The binder covers an elongated surface on bacterial ribosome-binding factor A. At one end, exposed strands and a neighboring loop and helix offer nonpolar side chains interspersed with serine and threonine hydroxyls. At the other, a helix presents a hydrophobic ridge edged with acidic residues.

Target sequence: MDSNRQQKINRLIQKELSELFLLETKKTHGVIVSVTGVRVTPDLSLAHAYLSIFPSEKAADLLKNINDNVKSIRYDLGKRIAKQLRIIPDLRFHLDDSLDYIENIDRLLKND

Starting minibinder, 71 residues: NDWEELAKAFMKIEEKRLKLVKRVKKKMKKKMKEHAKSKKQSAATEALYRKIYHVVEEAEFLLKAELAALQ

Predicted starting complex, target first:
Amino acid sequence: MDSNRQQKINRLIQKELSELFLLETKKTHGVIVSVTGVRVTPDLSLAHAYLSIFPSEKAADLLKNINDNVKSIRYDLGKRIAKQLRIIPDLRFHLDDSLDYIENIDRLLKND
Amino acid sequence: NDWEELAKAFMKIEEKRLKLVKRVKKKMKKKMKEHAKSKKQSAATEALYRKIYHVVEEAEFLLKAELAALQ
């Protein structure tokens, strides 16, 4: 269970990353990146951010590029939240697979 | 413009996904009610159903928020 401090940090980072990716997707023709969740580690050193990328065929390459540029993204995040956090966590980005999971559950749920 | 057209296409896909999520949510709610009344209750099955239901609820919430933001 995430602590109250972790939950507040998760929400803050998700909000600020969402705004950063909105700005970037307007510059990058043909893609939309949505931040669907953030989970910071208990020691607050690392935040896992989950992304939905559209169209899906661009997802793997864009995710790799995002993770290759994590230092720049963290720098921009730090500028936005420096007054709220003393230490900005490292970032790692993942594709959100919750919809794939839900589709599999739907398929496994046979008619009564 | 190109952004607006992309956003409209994405919204149609996400609306279909919301329908899927709502369908699974309804099915899981039914299964959880049936399991709670069953003589063959299982802690493992209950935990699995709760996990699935939580994932589905989060997905529904985020899809609704995303669709509202894209309008």

On the binder's first helix, Trp3, Leu6, Phe10 and Ile13 cover the region around target Ile32 and Phe54, while the stretch from Arg17 to Lys31 follows the target ridge from Leu99 to Leu109. The second helix runs back along that ridge and brings binder Leu62 and Glu66 to target Thr36 and Ser34. All structures and outcomes here come from computational prediction and assessment of the interface, not from measurement.

## Trial 1: D2Q and V56Y

In the D2Q/V56Y variant, the predicted interaction with the target is weakened relative to the parent sequence, meaning the best design so far. Binder Asp2 has no stable contact in the parent, whereas Val56 rests against target Ile102. A tyrosine may be too large for that spot, but the variant cannot be placed reliably, so the cause is uncertain. Neither mutation is kept.

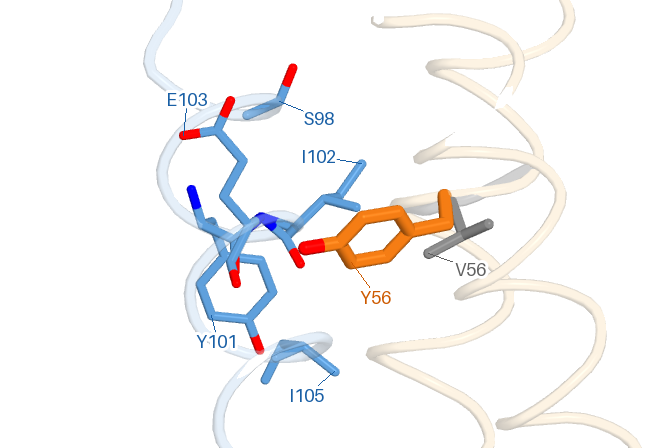
V56Y, overlaid on the parent's pose, with the old side chain in gray, the new one in orange and target Ser98, Tyr101, Ile102, Glu103 and Ile105 in blue. Each close-up shows one of several predicted models, with close polar atoms joined by dashes; the text follows the consensus of the predictions, so the two can differ.

## Trial 2: L20F and A65E

For the L20F/A65E variant, we'd expect binding on par with the parent's. Binder Phe20 keeps leucine's contacts with target Glu103 and Asp106 and also reaches Ile102, while position 65 stays out of the interface. The gain may be offset nearby, where binder Val21 loses Ile102 and Arg23 loses its salt bridge to Asp106. The parent sequence stands.

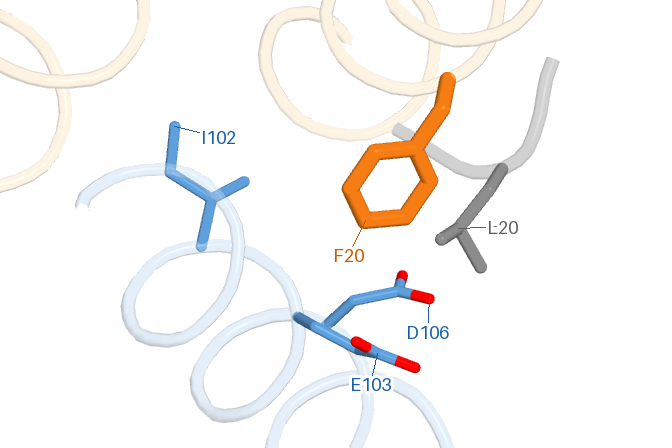
L20F beside target Ile102, Glu103 and Asp106.

## Trial 3: R17Y and M28R

The R17Y/M28R variant is predicted to engage the target far less strongly than the parent does. In the parent, binder Arg17 lies against target Leu99, and binder Met28 against target Leu109. A rigid ring at the first site or a charge at the second could disrupt this packing, though there is no dependable pose to check. Both mutations are dropped.

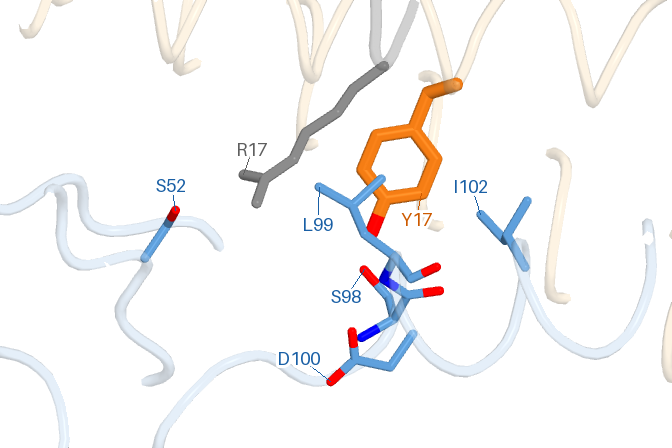
R17Y, overlaid on the parent's pose, near target Ser52, Leu99 and Ile102.

## Trial 4: A7I and R23K

In the A7I/R23K variant, the modelled interaction is preserved. Binder Ile7 settles against target Ile32, which alanine only grazes. Binder Lys23 retains arginine's salt bridge to target Asp106 but sits near the like charge of target Lys110. The added packing and the repulsion may cancel, or both may be minor. The parent is unchanged.

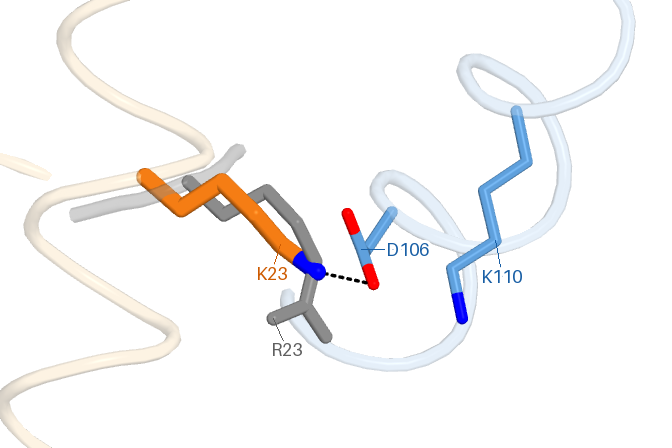
R23K with target Asp106 and Lys110.

## Trial 5: F10Y and L62N

For the F10Y/L62N variant, we'd expect much stronger binding than the parent's. Binder Tyr10 keeps an aromatic ring on target Ile32 and Phe54 and adds a hydrogen bond to Ser34. Binder Asn62 touches target Thr36, as leucine does, and also hydrogen-bonds to its backbone. Farther along, binder Leu20 and Lys31 pick up target Ile102 and Asp112, respectively.

Both mutations give the strands a polar partner without sacrificing packing, which plausibly explains the gain, although their shares cannot be separated. This variant becomes the parent sequence.

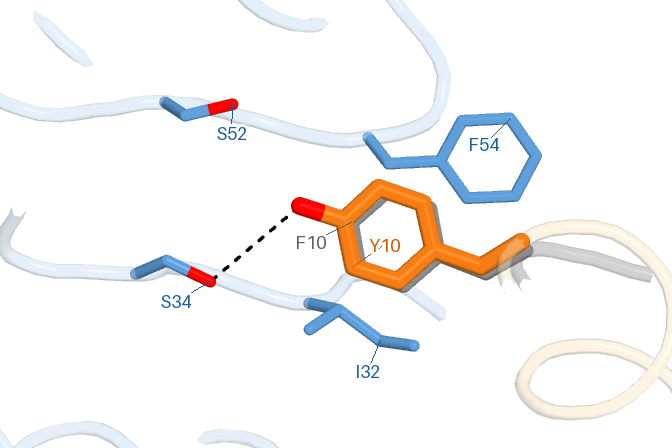
F10Y among target Ile32, Ser34, Ser52 and Phe54.

## Trial 6: W3E and L20Y

The W3E/L20Y variant is predicted to engage the target far less strongly than the new parent. Binder Trp3 spans target Leu22, Lys26 and Ile32, whereas Glu3 only brushes Lys26. Binder Tyr20 gains a hydrogen bond to target Asp106 but gives up Ile102, and binder Val21, Arg23 and Lys27 each lose a contact. Poorer packing at both ends of the helix is a likely cause. Neither mutation is retained.

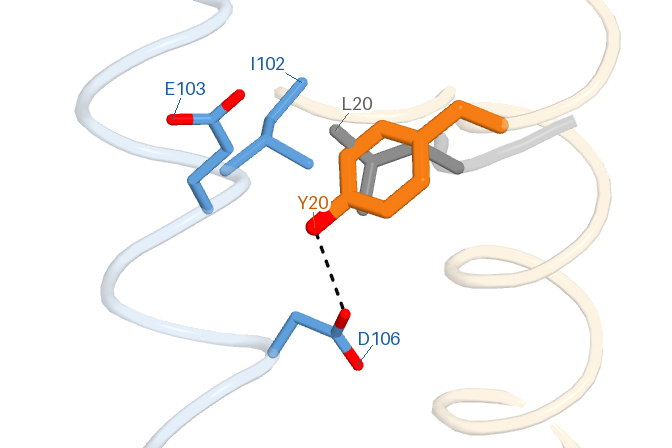
L20Y beside target Ile102, Glu103 and Asp106.

## Trial 7: Y10W and V55W

In the Y10W/V55W variant, the computed interaction is weakened. Binder Trp10 still covers target Ile32 and Phe54, but target Ser34 loses its hydrogen bonds from both position 10 and binder Glu66. Binder Trp55 touches only target Tyr101, where the smaller valine also meets Ile102. The extra bulk appears to fit poorly, and the parent stands.

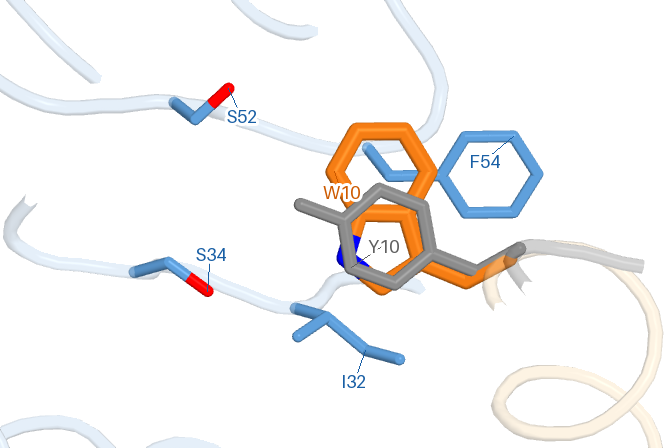
Y10W among target Ile32, Ser34, Ser52 and Phe54.

## Trial 8: A9S and V21F

For the A9S/V21F variant, we'd expect weaker binding than the parent's. Binder Ser9 meets target Phe54 as alanine does, though with a more polar side chain. Binder Phe21 adds target Leu99 to valine's contact with Ile102, but the binder's Val55 loses Ile102 and its Glu66 loses target Ser34. The ring may be nudging the second helix aside. Both mutations are discarded.

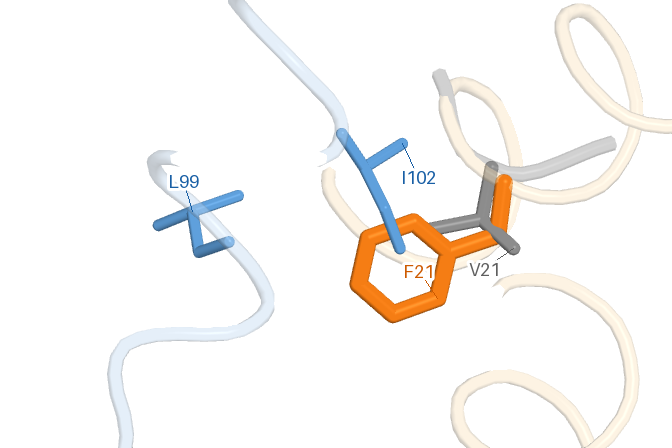
V21F against target Leu99 and Ile102.

## Trial 9: Y10E and L63I

The Y10E/L63I variant engages the target less strongly than the parent in the prediction. Binder Glu10 keeps the hydrogen bond to target Ser34 but loses the ring's packing against Ile32 and Phe54. Binder Ile63 hardly reaches target Leu99, which leucine contacts. The binder also shifts, moving its Leu6 from target Gly30, Val31 and Ile32 to Leu22 and Lys26. A hydrogen bond alone seems insufficient at position 10, though L63I may contribute. The parent remains.

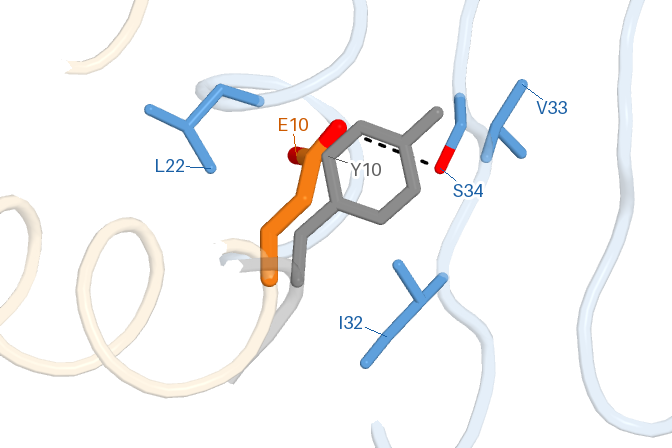
Y10E near target Leu22, Ile32, Val33 and Ser34, with the parent overlaid on the new pose.

## Trial 10: L20F and K27E

In the L20F/K27E variant, the predicted interaction is preserved. Binder Phe20 matches leucine's contacts with target Ile102, Glu103 and Asp106. Binder Glu27 forfeits lysine's salt bridge to Asp106 and most of its contact with target Leu109. Elsewhere, binder Trp3 gains target Thr25, while binder Val21 and Lys31 lose target Ile102 and Asp112. The bridge from position 27 appears dispensable in this setting, but neither mutation is carried forward.

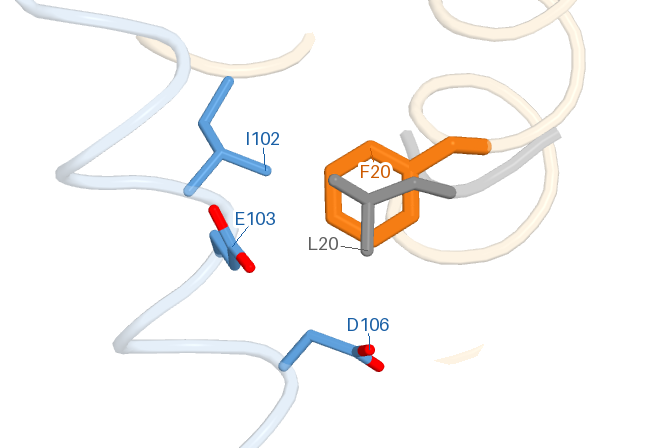
L20F with target Ile102, Glu103 and Asp106.

## Trial 11: V24H and N62T

For the V24H/N62T variant, we'd expect far weaker binding than the parent's. In the parent, binder Val24 nestles against target Ile102 and Asp106, and binder Asn62 bonds to the backbone of target Thr36. A larger, polar histidine may not fit on the ridge, but no reliable pose emerges to show which mutation matters. Both are dropped.

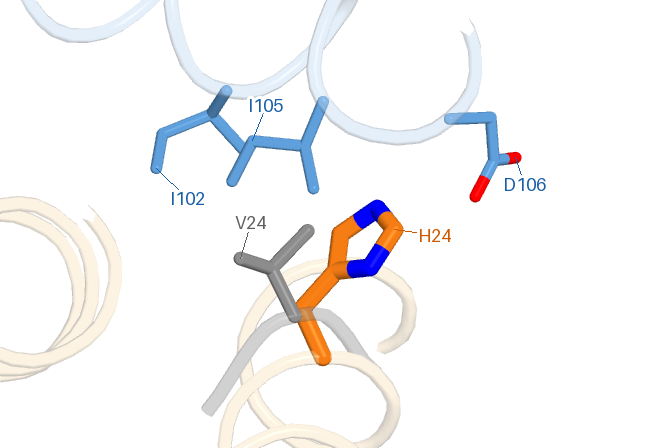
V24H near target Ile102, Ile105 and Asp106.

## Trial 12: L20K and K31Q

The L20K/K31Q variant is modelled as engaging the target about as strongly as the parent. Binder Lys20 exchanges packing against target Ile102 and Asp106 for a salt bridge with Glu103. Binder Gln31 keeps target Leu109 but loses lysine's salt bridge to Asp112. One ion pair may compensate for the other along this acidic edge. The parent is unchanged.

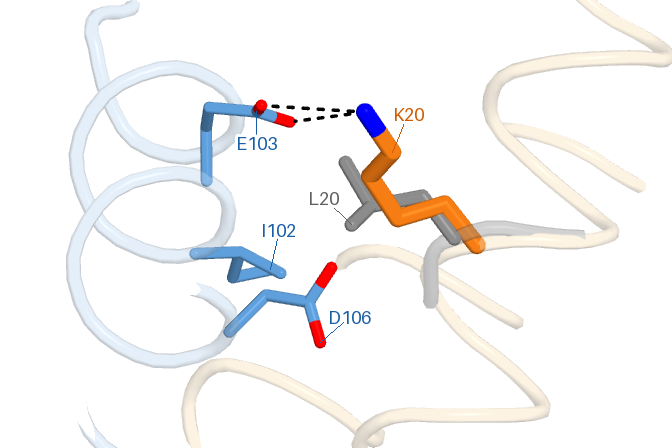
L20K beside target Ile102, Glu103 and Asp106.

## Trial 13: V55L and N62T

In the V55L/N62T variant, the computed interaction is weakened. Binder Leu55 adds target Ser98 to Tyr101 and Ile102, and binder Thr62 keeps the contacts with target Thr36 while adding a hydrogen bond to Gln14. Binder Tyr10 and Phe61 also gain packing, against target Ser34 and Arg11. Only the hydrogen bond from binder Glu66 to Ser34 disappears, so the contacts do not readily explain the result. Neither mutation is kept.

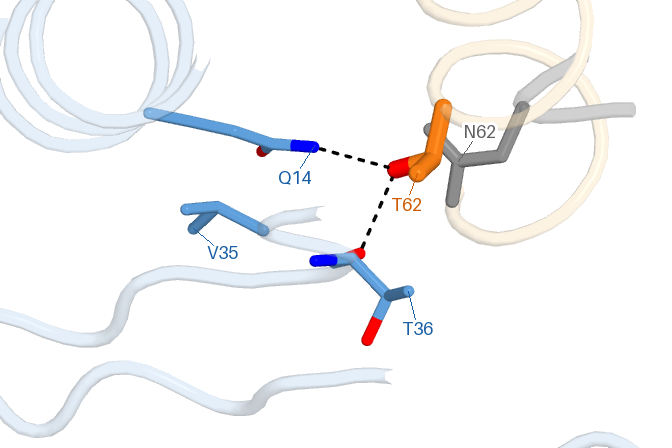
N62T with target Gln14, Val35 and Thr36.

## Trial 14: A7N and R23G

For the A7N/R23G variant, we'd expect weaker binding than the parent's. Binder Asn7, like alanine, only skims target Ile32. Glycine at binder position 23 removes the salt bridge to target Asp106, and binder Leu20 slips off target Ile102. Since trial 2 loses the same bridge without a net penalty, glycine's tendency to destabilize helices may also matter. The parent stands.

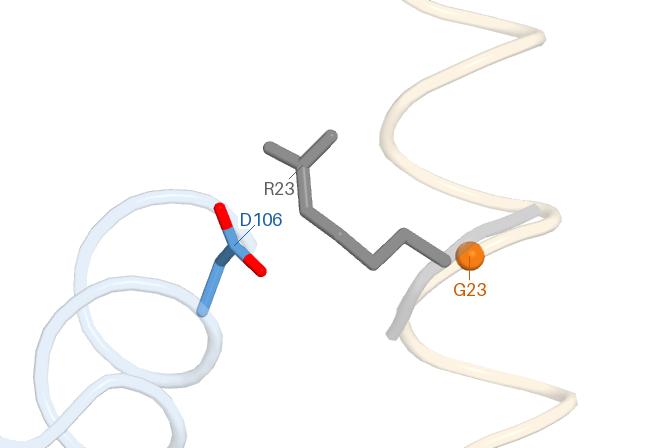
R23G opposite target Asp106.

## Trial 15: R17Y and V55L

The R17Y/V55L variant is predicted to engage the target much less strongly than the parent. Binder Tyr17 keeps target Leu99 and adds Phe54, while binder Leu55 retains target Tyr101 and Ile102. The loss appears farther away, where binder Leu6 leaves target Gly30, Val31 and Ile32. Both variants containing R17Y fare very poorly, suggesting that the ring disturbs the seating of the first helix, although it is never tested alone. Both mutations are discarded.

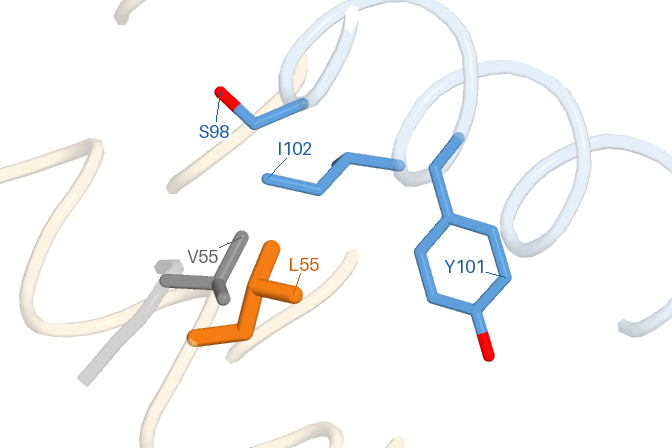
V55L against target Ser98, Tyr101 and Ile102.

## Trial 16: W3D and E66Q

In the W3D/E66Q variant, the modelled interaction is weakened. Binder Asp3 reduces tryptophan's coverage of target Leu22, Lys26 and Ile32 to a glancing contact with Lys26. Binder Gln66 rests on target Ser34 and hydrogen-bonds instead to Ser18 and the Val35 backbone. As the pose shifts, binder Arg17 bonds to target Ser52 and binder Leu6 loses target Gly30, Val31 and Phe54. The lost nonpolar packing probably outweighs the new bonds. The parent remains.

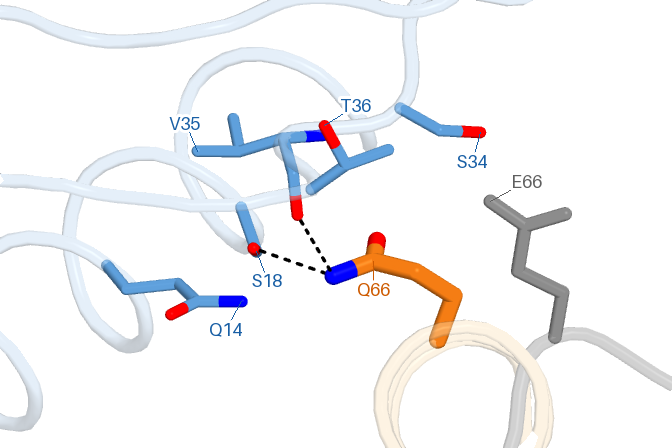
E66Q among target Gln14, Ser18, Ser34, Val35 and Thr36.

## Trial 17: E14L and E66Q

For the E14L/E66Q variant, we'd expect stronger binding than the parent's. Binder Gln66 keeps glutamate's hydrogen bond to target Ser34 and also packs against it, while binder Leu70 gains target Ile32. A neutral amide may be easier to bury here than a carboxylate. Binder position 14 makes no lasting target contact with either side chain, but an indirect contribution cannot be excluded. Both mutations are carried forward.

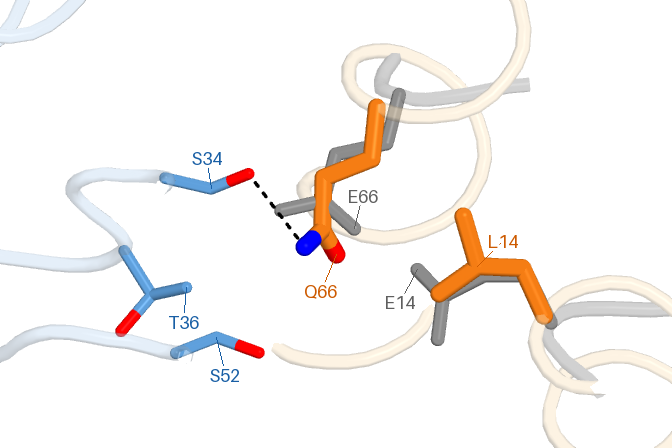
E66Q and E14L with target Ser34, Thr36 and Ser52.

## The resulting design

The best design overall carries F10Y, E14L, L62N and E66Q. It has a confidently modelled interface and is predicted to bind far better than the starting sequence.

Final sequence: NDWEELAKAYMKILEKRLKLVKRVKKKMKKKMKEHAKSKKQSAATEALYRKIYHVVEEAEFNLKAQLAALQ

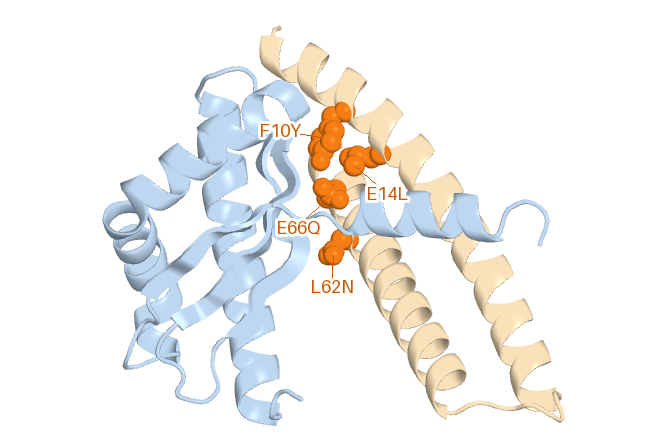
The whole final complex, with the target in pale blue, the binder in pale orange and side chains that differ from the start as orange spheres.

## What the target wants

Over the strands, the predictions favor neutral side chains that both pack and form hydrogen bonds. Binder Tyr10 covers target Ile32 and Phe54 and bonds to a target serine, Ser52 in the final model and Ser34 earlier. Binder Asn62 pairs with target Gln14 and the Thr36 backbone, and binder Gln66 with target Ser34. Alongside them, the favored designs keep the hydrophobic binder residues Trp3, Leu6 and Ile13 seated.

Along the target's helical ridge, the predictions favor retaining compact valines at binder positions 21, 24, 55 and 56, with Arg17, Met28 and Ile52 around them and a positive residue at 23 facing target Asp106. Binder positions 20, 27 and 31 appear more tolerant.

Because every mutation is tested in a pair, the cautions are inferences. The predictions argue against acids at binder position 3, glutamate or tryptophan at 10, tyrosine at 17, glycine at 23, threonine at 62, and larger side chains in place of the four valines.